Designing an antibody Fv against a Bet v I/Major latex protein domain

The target is a Bet v I/Major latex protein domain-containing protein from Fagales, possibly just one domain of it: MPVFGRLETEVAAKAPAYKFHEVNSKRIHETAKICPKYFQKIDLKEGEWGGEGSVTCWYFVIDGKAVMSREILEKVDNENQSVTYNVIGGVLKETYQSFKFIVQAIPKDEGSLVRWTLIYEKLNVDVPDPNAMLQFGTDVTAEIDAYLTQEELEKKTIA

The starting antibody Fv is: VH: EVQLLESGGGLVQPGGSLRLSCAASGFVNNDQRSSWVRQAPGKGLEWVSSINGRSGNTYYADSVKGRFTISRDNSKNTLYLQMNSLRAEDTAVYYCARGASKDPRVSQALQVWGQGTTVTVSS VL: QAVLTQPASLSASPGASASLTCTLRSGISVGGYNIYWYQQKPGSPPQYLLRYYSDSSKQQGSGVPSRFSGSKDASANAGILLISGLQSEDEADYYCMIWELIGFVFGGGTKLTVL

Co-folded model of the target and the binder:
Amino acid sequence: MPVFGRLETEVAAKAPAYKFHEVNSKRIHETAKICPKYFQKIDLKEGEWGGEGSVTCWYFVIDGKAVMSREILEKVDNENQSVTYNVIGGVLKETYQSFKFIVQAIPKDEGSLVRWTLIYEKLNVDVPDPNAMLQFGTDVTAEIDAYLTQEELEKKTIA
Amino acid sequence: EVQLLESGGGLVQPGGSLRLSCAASGFVNNDQRSSWVRQAPGKGLEWVSSINGRSGNTYYADSVKGRFTISRDNSKNTLYLQMNSLRAEDTAVYYCARGASKDPRVSQALQVWGQGTTVTVSS
Amino acid sequence: QAVLTQPASLSASPGASASLTCTLRSGISVGGYNIYWYQQKPGSPPQYLLRYYSDSSKQQGSGVPSRFSGSKDASANAGILLISGLQSEDEADYYCMIWELIGFVFGGGTKLTVL
Repeated sequence: MPVFGRLETEVAAKAPAYKFHEVNSKRIHETAKICPKYFQKIDLKEGEWGGEGSVTCWYFVIDGKAVMSREILEKVDNENQSVTYNVIGGVLKETYQSFKFIVQAIPKDEGSLVRWTLIYEKLNVDVPDPNAMLQFGTDVTAEIDAYLTQEELEKKTIA
Repeated sequence: EVQLLESGGGLVQPGGSLRLSCAASGFVNNDQRSSWVRQAPGKGLEWVSSINGRSGNTYYADSVKGRFTISRDNSKNTLYLQMNSLRAEDTAVYYCARGASKDPRVSQALQVWGQGTTVTVSS
Repeated sequence: QAVLTQPASLSASPGASASLTCTLRSGISVGGYNIYWYQQKPGSPPQYLLRYYSDSSKQQGSGVPSRFSGSKDASANAGILLISGLQSEDEADYYCMIWELIGFVFGGGTKLTVL
């Protein structure tokens, strides 16, 4: 059935994996500061920042257009440095019956590898593959990497 | 077998307002996305605005944001486009368009088009 | 860079075939998109021709002759509308379109002349 699908990409990054995982789990509230090109704000609606079961509204820019996504933080896997979001509202739910994304930071000898996995069910055959969201993940990862690298440089300068 | 009929076009001065209507007849799936697409004289097709039938969310091209408002009245099977602060570059034939299928799981993209209504913005 | 690029014009002889291209910008891949095709004659609204995603997921518009078909050229990052057995009434403007996350994007159109 072409309605169900899975897309995955991996993005090489200079920052260590644990710093990416901190952004995606403990520093979610800082995302608009860390990645202002792509995120306008994130609102916490239920639970606590970084808590499993928490509900957040993400106001982001994709292809030059401001949109919103309402998401449940379904799983925080600190052992594997992975977070899973389940989309429950906003722009994606207009075209997808279900949509999850998983972001995993994987340690490498130098830097890290950030894996984005999209798991989805399309509402109908008109719905494109979510390559725009996959590219968004790639672009966001590059922006976060630049921020984390500059943040580390600033710490060395002060110390 | 949905049929669409636009109305409300006309001649208006810059800065003026018009409200376009698109009446649907035949079977109407209220969950479907309904859209306005325009075509300036001698130019191509340009998407203007959509409303998602399920969510009620509205989307606009950058060229019309803040000036145009899409809405619908499901009891009358009618889609609207309120156009304010009109400019010469808004001169175009305005089409409404939507999916043709009764089944929401089948293709919902712009398969049925109205005949268009002409908007002329001129001093 | 425009999202969808079509040549402005194309000419072909009656009875021949015309291959109309719709090239997606760099950064997005044709493989993940439905490519929708529309025909428009002067003074008339656009008419839906067909949708092509893959050979197993495609749709011919109601009443559209089978000599109209869709395909993709992955190496060119393009959707293709093939019109075989060209007839004089095929002279028209042809638009491609994709459905993006929040809206639709049209190509600039190709004027097909049959002479």

The site includes the target loop from L123 to D129, helical residues such as E94 and T95, and the stretch from I62 to V67. Numbering is sequential along each chain, not by an antibody scheme. Nothing here is measured in a laboratory: structures and outcomes alike are model predictions. Each design is built from and compared with the reference, the best design so far, initially the starting Fv.

What does light-chain N34S, in CDR-L1, do? It is expected to hurt greatly. The asparagine hydrogen-bonds to the backbone of target V125 and D126 and rests against D126, whereas the serine design has no reliable modelled placement. Serine may be too short to reach that backbone.

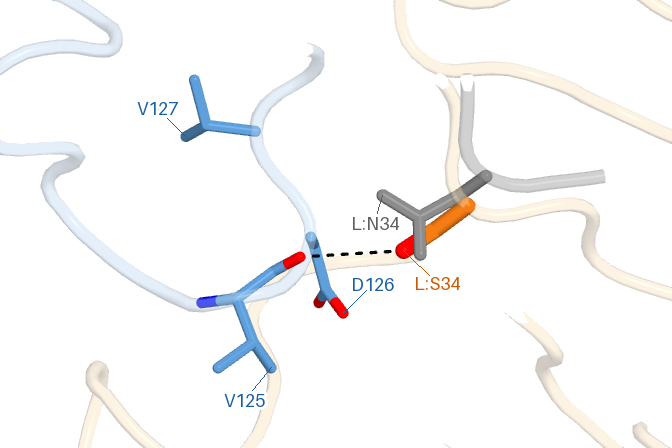
Light-chain N34S, with the old side chain in gray, the new one in orange, and target V125, D126 and V127 in blue. Throughout, dashed lines are the polar contacts of just the one model drawn; the discussion ignores those that don't recur across predictions.

How do light-chain Y53A in CDR-L2 and L101G in CDR-L3 fare together? The pair is expected to hurt badly. The tyrosine hydrogen-bonds to and lies against target D129, and the leucine touches target V91. With both cut back, the complex cannot be modelled with confidence. Lost contact is a plausible cause, but neither replacement can be singled out.

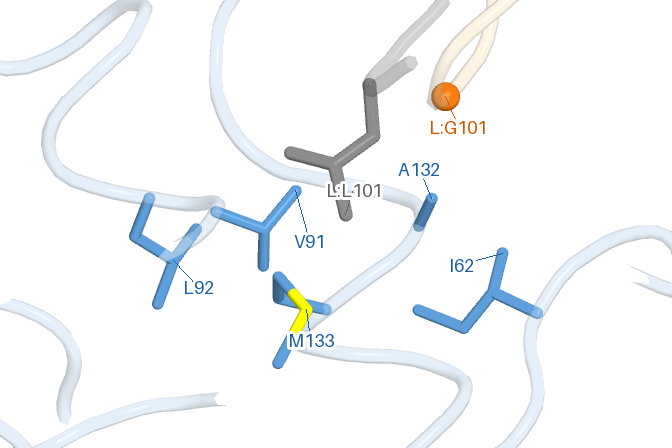
Light-chain L101G with target I62, V91, L92, A132 and M133.

What follows from light-chain E100H in CDR-L3? This is expected to help, and it joins the reference. Glutamate puts a negative charge beside target D63, while histidine hydrogen-bonds to it. Relieving the repulsion probably outweighs the packing lost elsewhere, against target V91, V125 and D126.

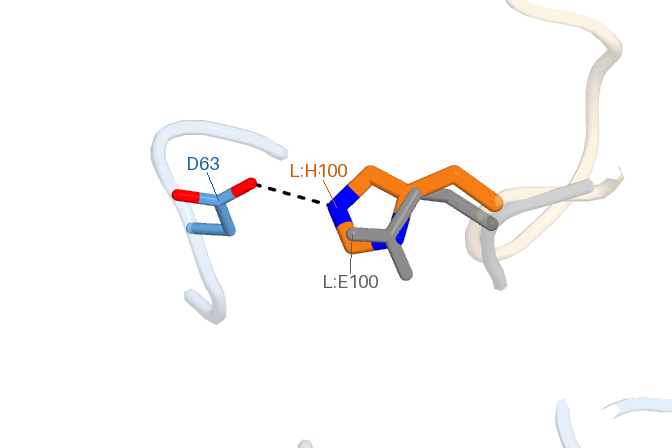
Light-chain E100H with target D63.

How does heavy-chain S107K, in CDR-H3, compare? Lysine is expected to hurt. Serine hydrogen-bonds to target D126, but lysine only grazes L123, N124 and V125. Heavy-chain R33 gains a salt bridge to target D126 and new contacts appear at target E94, yet heavy-chain N52, S55 and N57 all lose their hydrogen bonds to E94. The longer side chain may shift the wider interface.

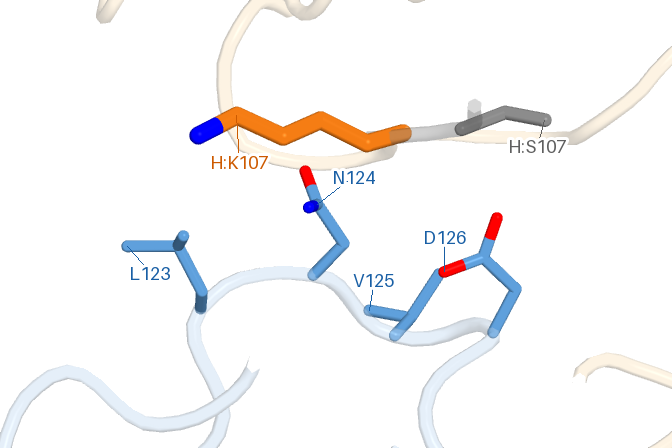
Heavy-chain S107K with target L123, N124, V125 and D126.

What about light-chain H100Y? It is expected to help and is carried forward. Tyrosine keeps the hydrogen bond to target D63, and light-chain framework residue R51 regains contact with target V125. The hydroxyl-bearing ring may meet the aspartate at a more comfortable distance.

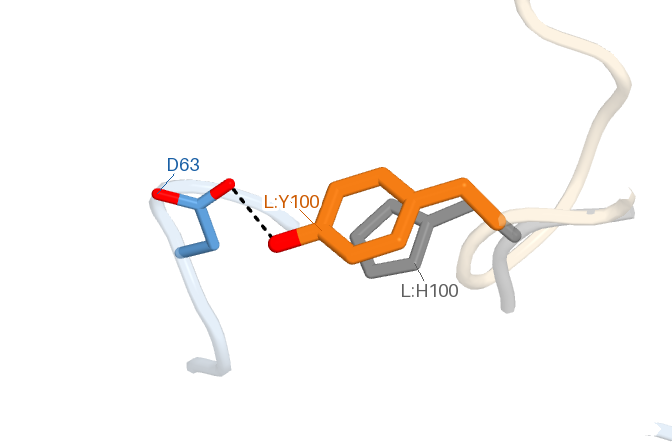
Light-chain H100Y with target D63.

What is the effect of light-chain L101I? Isoleucine is expected to help, so this design becomes the reference. The leucine by now lies against target I62 and D63, whereas isoleucine meets I62 and K65, and light-chain Y100 settles against target D63. Branching nearer the backbone may fit this patch better, although heavy-chain D62 loses a salt bridge to target K65 and light-chain W99 loses contact with target D126.

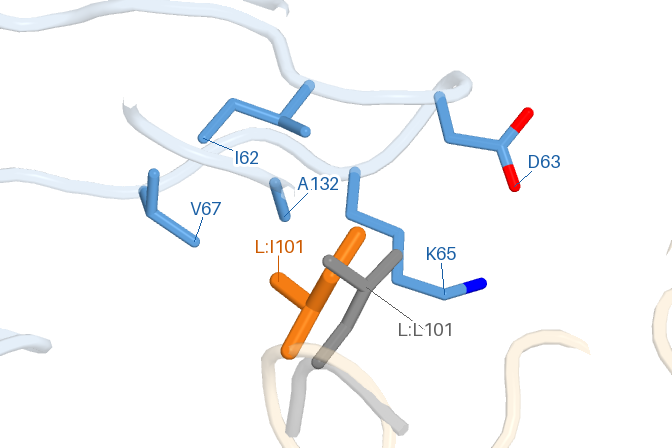
Light-chain L101I with target I62, D63, K65, V67 and A132.

What happens with light-chain G32L in CDR-L1? The replacement is expected to hurt severely. Leucine retains glycine's backbone-to-backbone hydrogen bond with target D129 and adds packing against target L7, D129 and N131, while its neighbours also gain contacts. These contacts do not explain the result. Perhaps the loop needs a backbone shape that glycine adopts most easily.

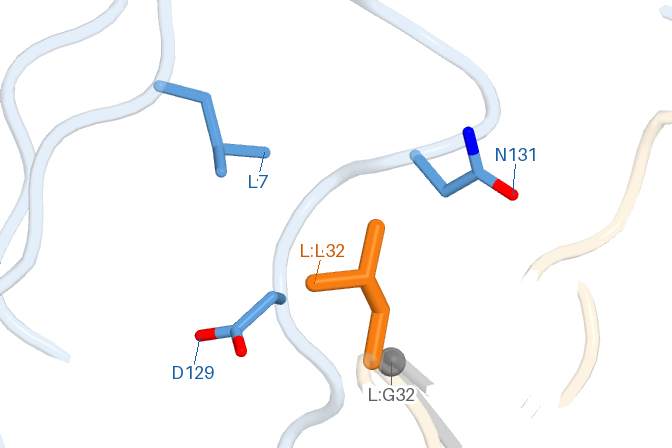
Light-chain G32L with target L7, D129 and N131.

How does heavy-chain S107R fare? Arginine is expected to hurt a great deal. Serine's hydrogen bond to target D126 gives way to glancing contact with N124 and D126. Like lysine, arginine forms no salt bridge here, which suggests that a short, well-placed donor suits this aspartate better than a long, positive side chain.

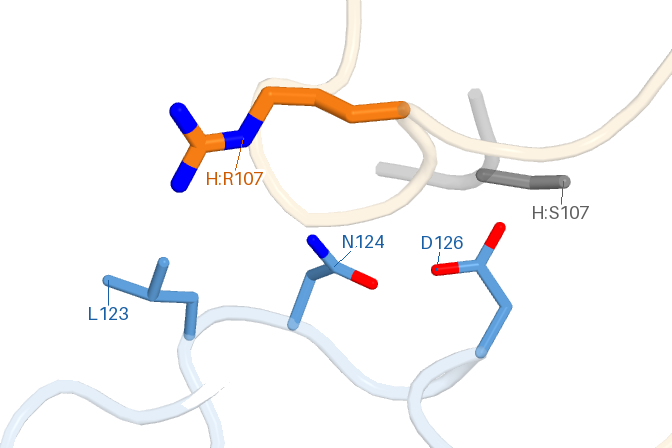
Heavy-chain S107R with target L123, N124 and D126, the old binder laid onto the new pose.

What does light-chain Y100E do? Restoring the starting residue is expected to hurt sharply. Tyrosine's hydrogen bond and packing with target D63 are exchanged for two negative charges close together. Light-chain R25 also loses its salt bridge to that aspartate, and light-chain I101 its contact with target K65. Repulsion is the likely reason, consistent with both histidine and tyrosine outdoing glutamate.

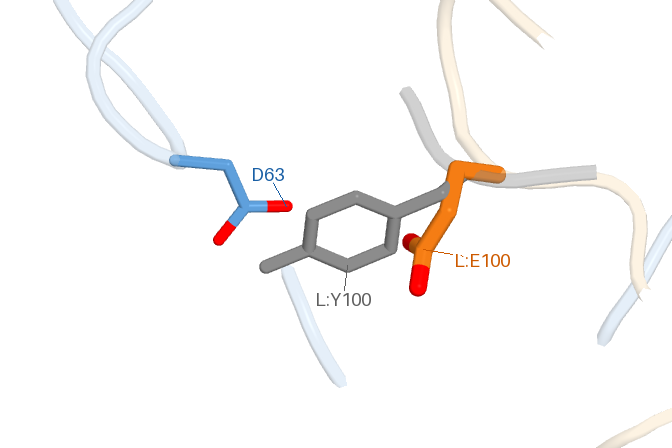
Light-chain Y100E with target D63.

What comes of combining light-chain N34L and I101K? Together they are expected to hurt greatly. In the reference, the asparagine bonds to the backbone of target V125 and D126, and the isoleucine sits against target I62 and K65. The new design has no dependable pose. Leucine's side chain cannot hydrogen-bond, and lysine might be repelled by target K65, so either or both could be responsible.

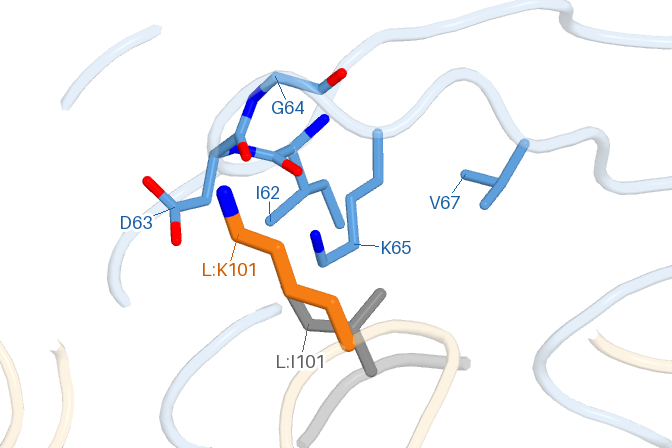
Light-chain I101K with target I62, D63, G64, K65 and V67, the variant laid onto the earlier design's pose.

And heavy-chain Q108N, in CDR-H3? It is expected to make little difference, and the reference stays. Glutamine only brushes target D126, while asparagine makes a backbone hydrogen bond to it, and heavy-chain R105 gains a salt bridge to target E121. The contacts leave unexplained why these additions bring no benefit.

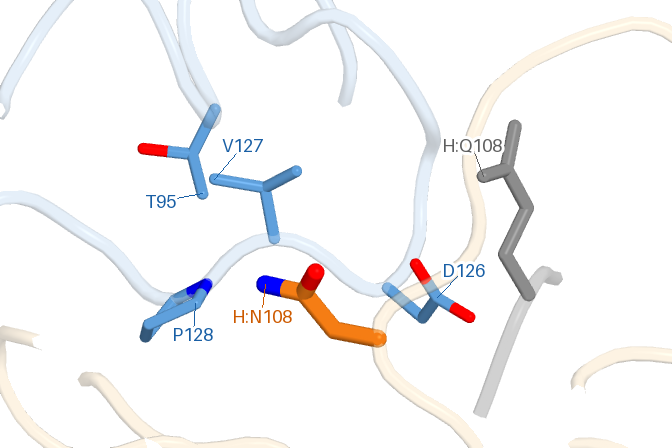
Heavy-chain Q108N with target T95, D126, V127 and P128, the old binder laid onto the new pose.

How does heavy-chain N52S, in CDR-H2, fare alongside light-chain Y53K? This combination is expected to hurt badly. Serine preserves asparagine's hydrogen bond to target E94. Lysine trades tyrosine's hydrogen bond and packing at target D129 for a salt bridge, but also approaches the positive target K122. That repulsion and the missing ring may contribute, though neither replacement is tested alone.

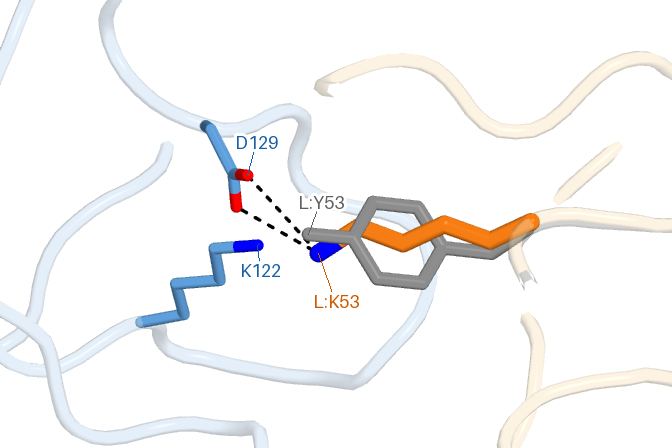
Light-chain Y53K with target K122 and D129.

What if heavy-chain Q108N is paired with light-chain G32N? The two are expected to hurt severely. In the reference, the glutamine skims target D126 and the glycine bonds to the backbone of target D129; afterwards the placement is too uncertain to assign contacts. Since heavy-chain Q108N alone is about neutral, light-chain G32N is the likelier cause, in keeping with the result for leucine there.

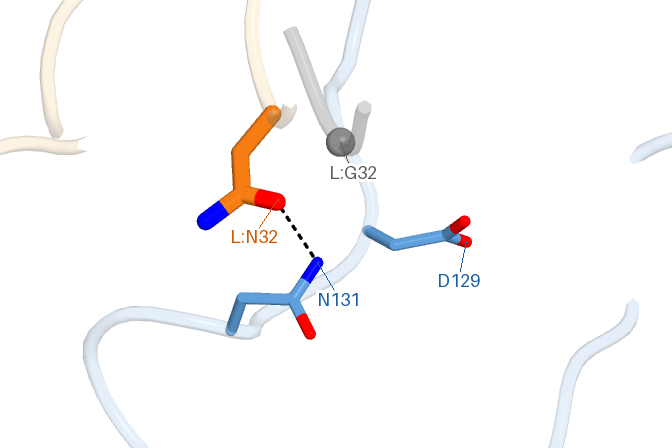
Light-chain G32N with target D129 and N131.

What do heavy-chain P104L in CDR-H3 and light-chain W99F in CDR-L3 do together? They are expected to help, and both enter the reference. Proline has no consistent target contact, whereas leucine makes a backbone hydrogen bond to target N124. Phenylalanine lies against target T95 and P128, as tryptophan does. Removing proline may let the loop adjust, and the smaller ring may fit more easily, but their contributions cannot be separated.

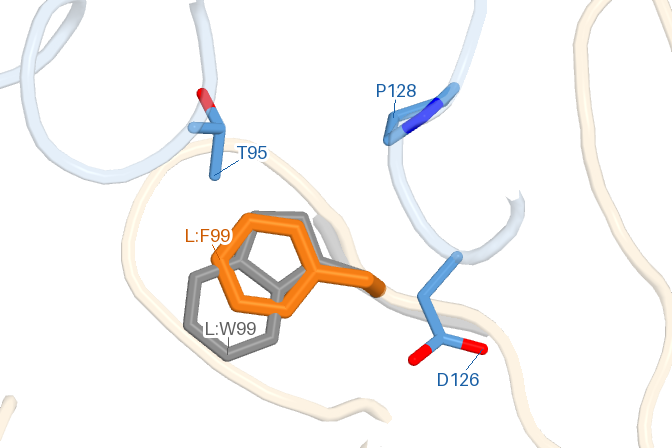
Light-chain W99F with target T95, D126 and P128.

The best design overall carries heavy-chain P104L and light-chain W99F, E100Y and L101I, and is predicted to be far better than the start: VH: EVQLLESGGGLVQPGGSLRLSCAASGFVNNDQRSSWVRQAPGKGLEWVSSINGRSGNTYYADSVKGRFTISRDNSKNTLYLQMNSLRAEDTAVYYCARGASKDLRVSQALQVWGQGTTVTVSS VL: QAVLTQPASLSASPGASASLTCTLRSGISVGGYNIYWYQQKPGSPPQYLLRYYSDSSKQQGSGVPSRFSGSKDASANAGILLISGLQSEDEADYYCMIFYIIGFVFGGGTKLTVL

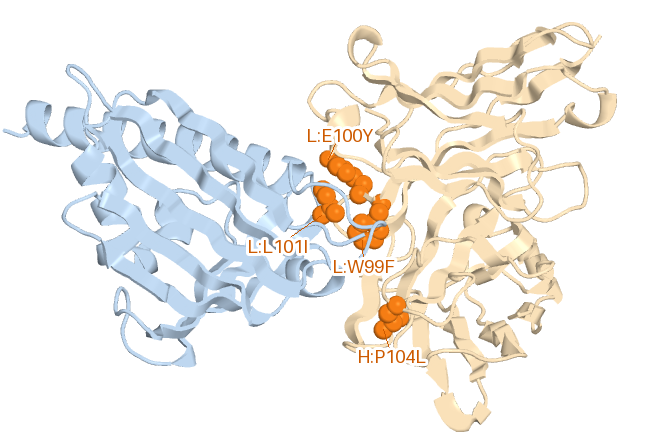
The whole final complex, with the target in pale blue, the binder in pale orange, and side chains that differ from the start as orange spheres.

Along the target loop from N124 to D129, the predictions favor uncharged, well-placed hydrogen bonding. Heavy-chain S107 offers a short hydroxyl side chain to target D126, supported by light-chain Y36 and the CDR-H3 backbone. Light-chain N34 offers an amide to the loop's backbone, while light-chain G32 and aromatic Y53 hold target D129. Heavy-chain L104 and light-chain F99 are favored as a pair.

Around target D63, the predictions favor an aromatic hydrogen-bond donor at light-chain 100, with tyrosine the best tried, and a branched, hydrophobic isoleucine at light-chain 101. Light-chain R25 and heavy-chain D62 supply salt bridges to target D63 and K65, respectively, and polar heavy-chain N52, S55, N57 and Y59 surround target E94.

The predictions disfavor a negative charge at light-chain 100, long positive side chains at heavy-chain 107, shortening light-chain N34 and replacing light-chain G32, even where that adds contacts. Alanine or lysine at light-chain 53, and glycine or lysine at light-chain 101, also call for caution, although that evidence comes only from paired replacements.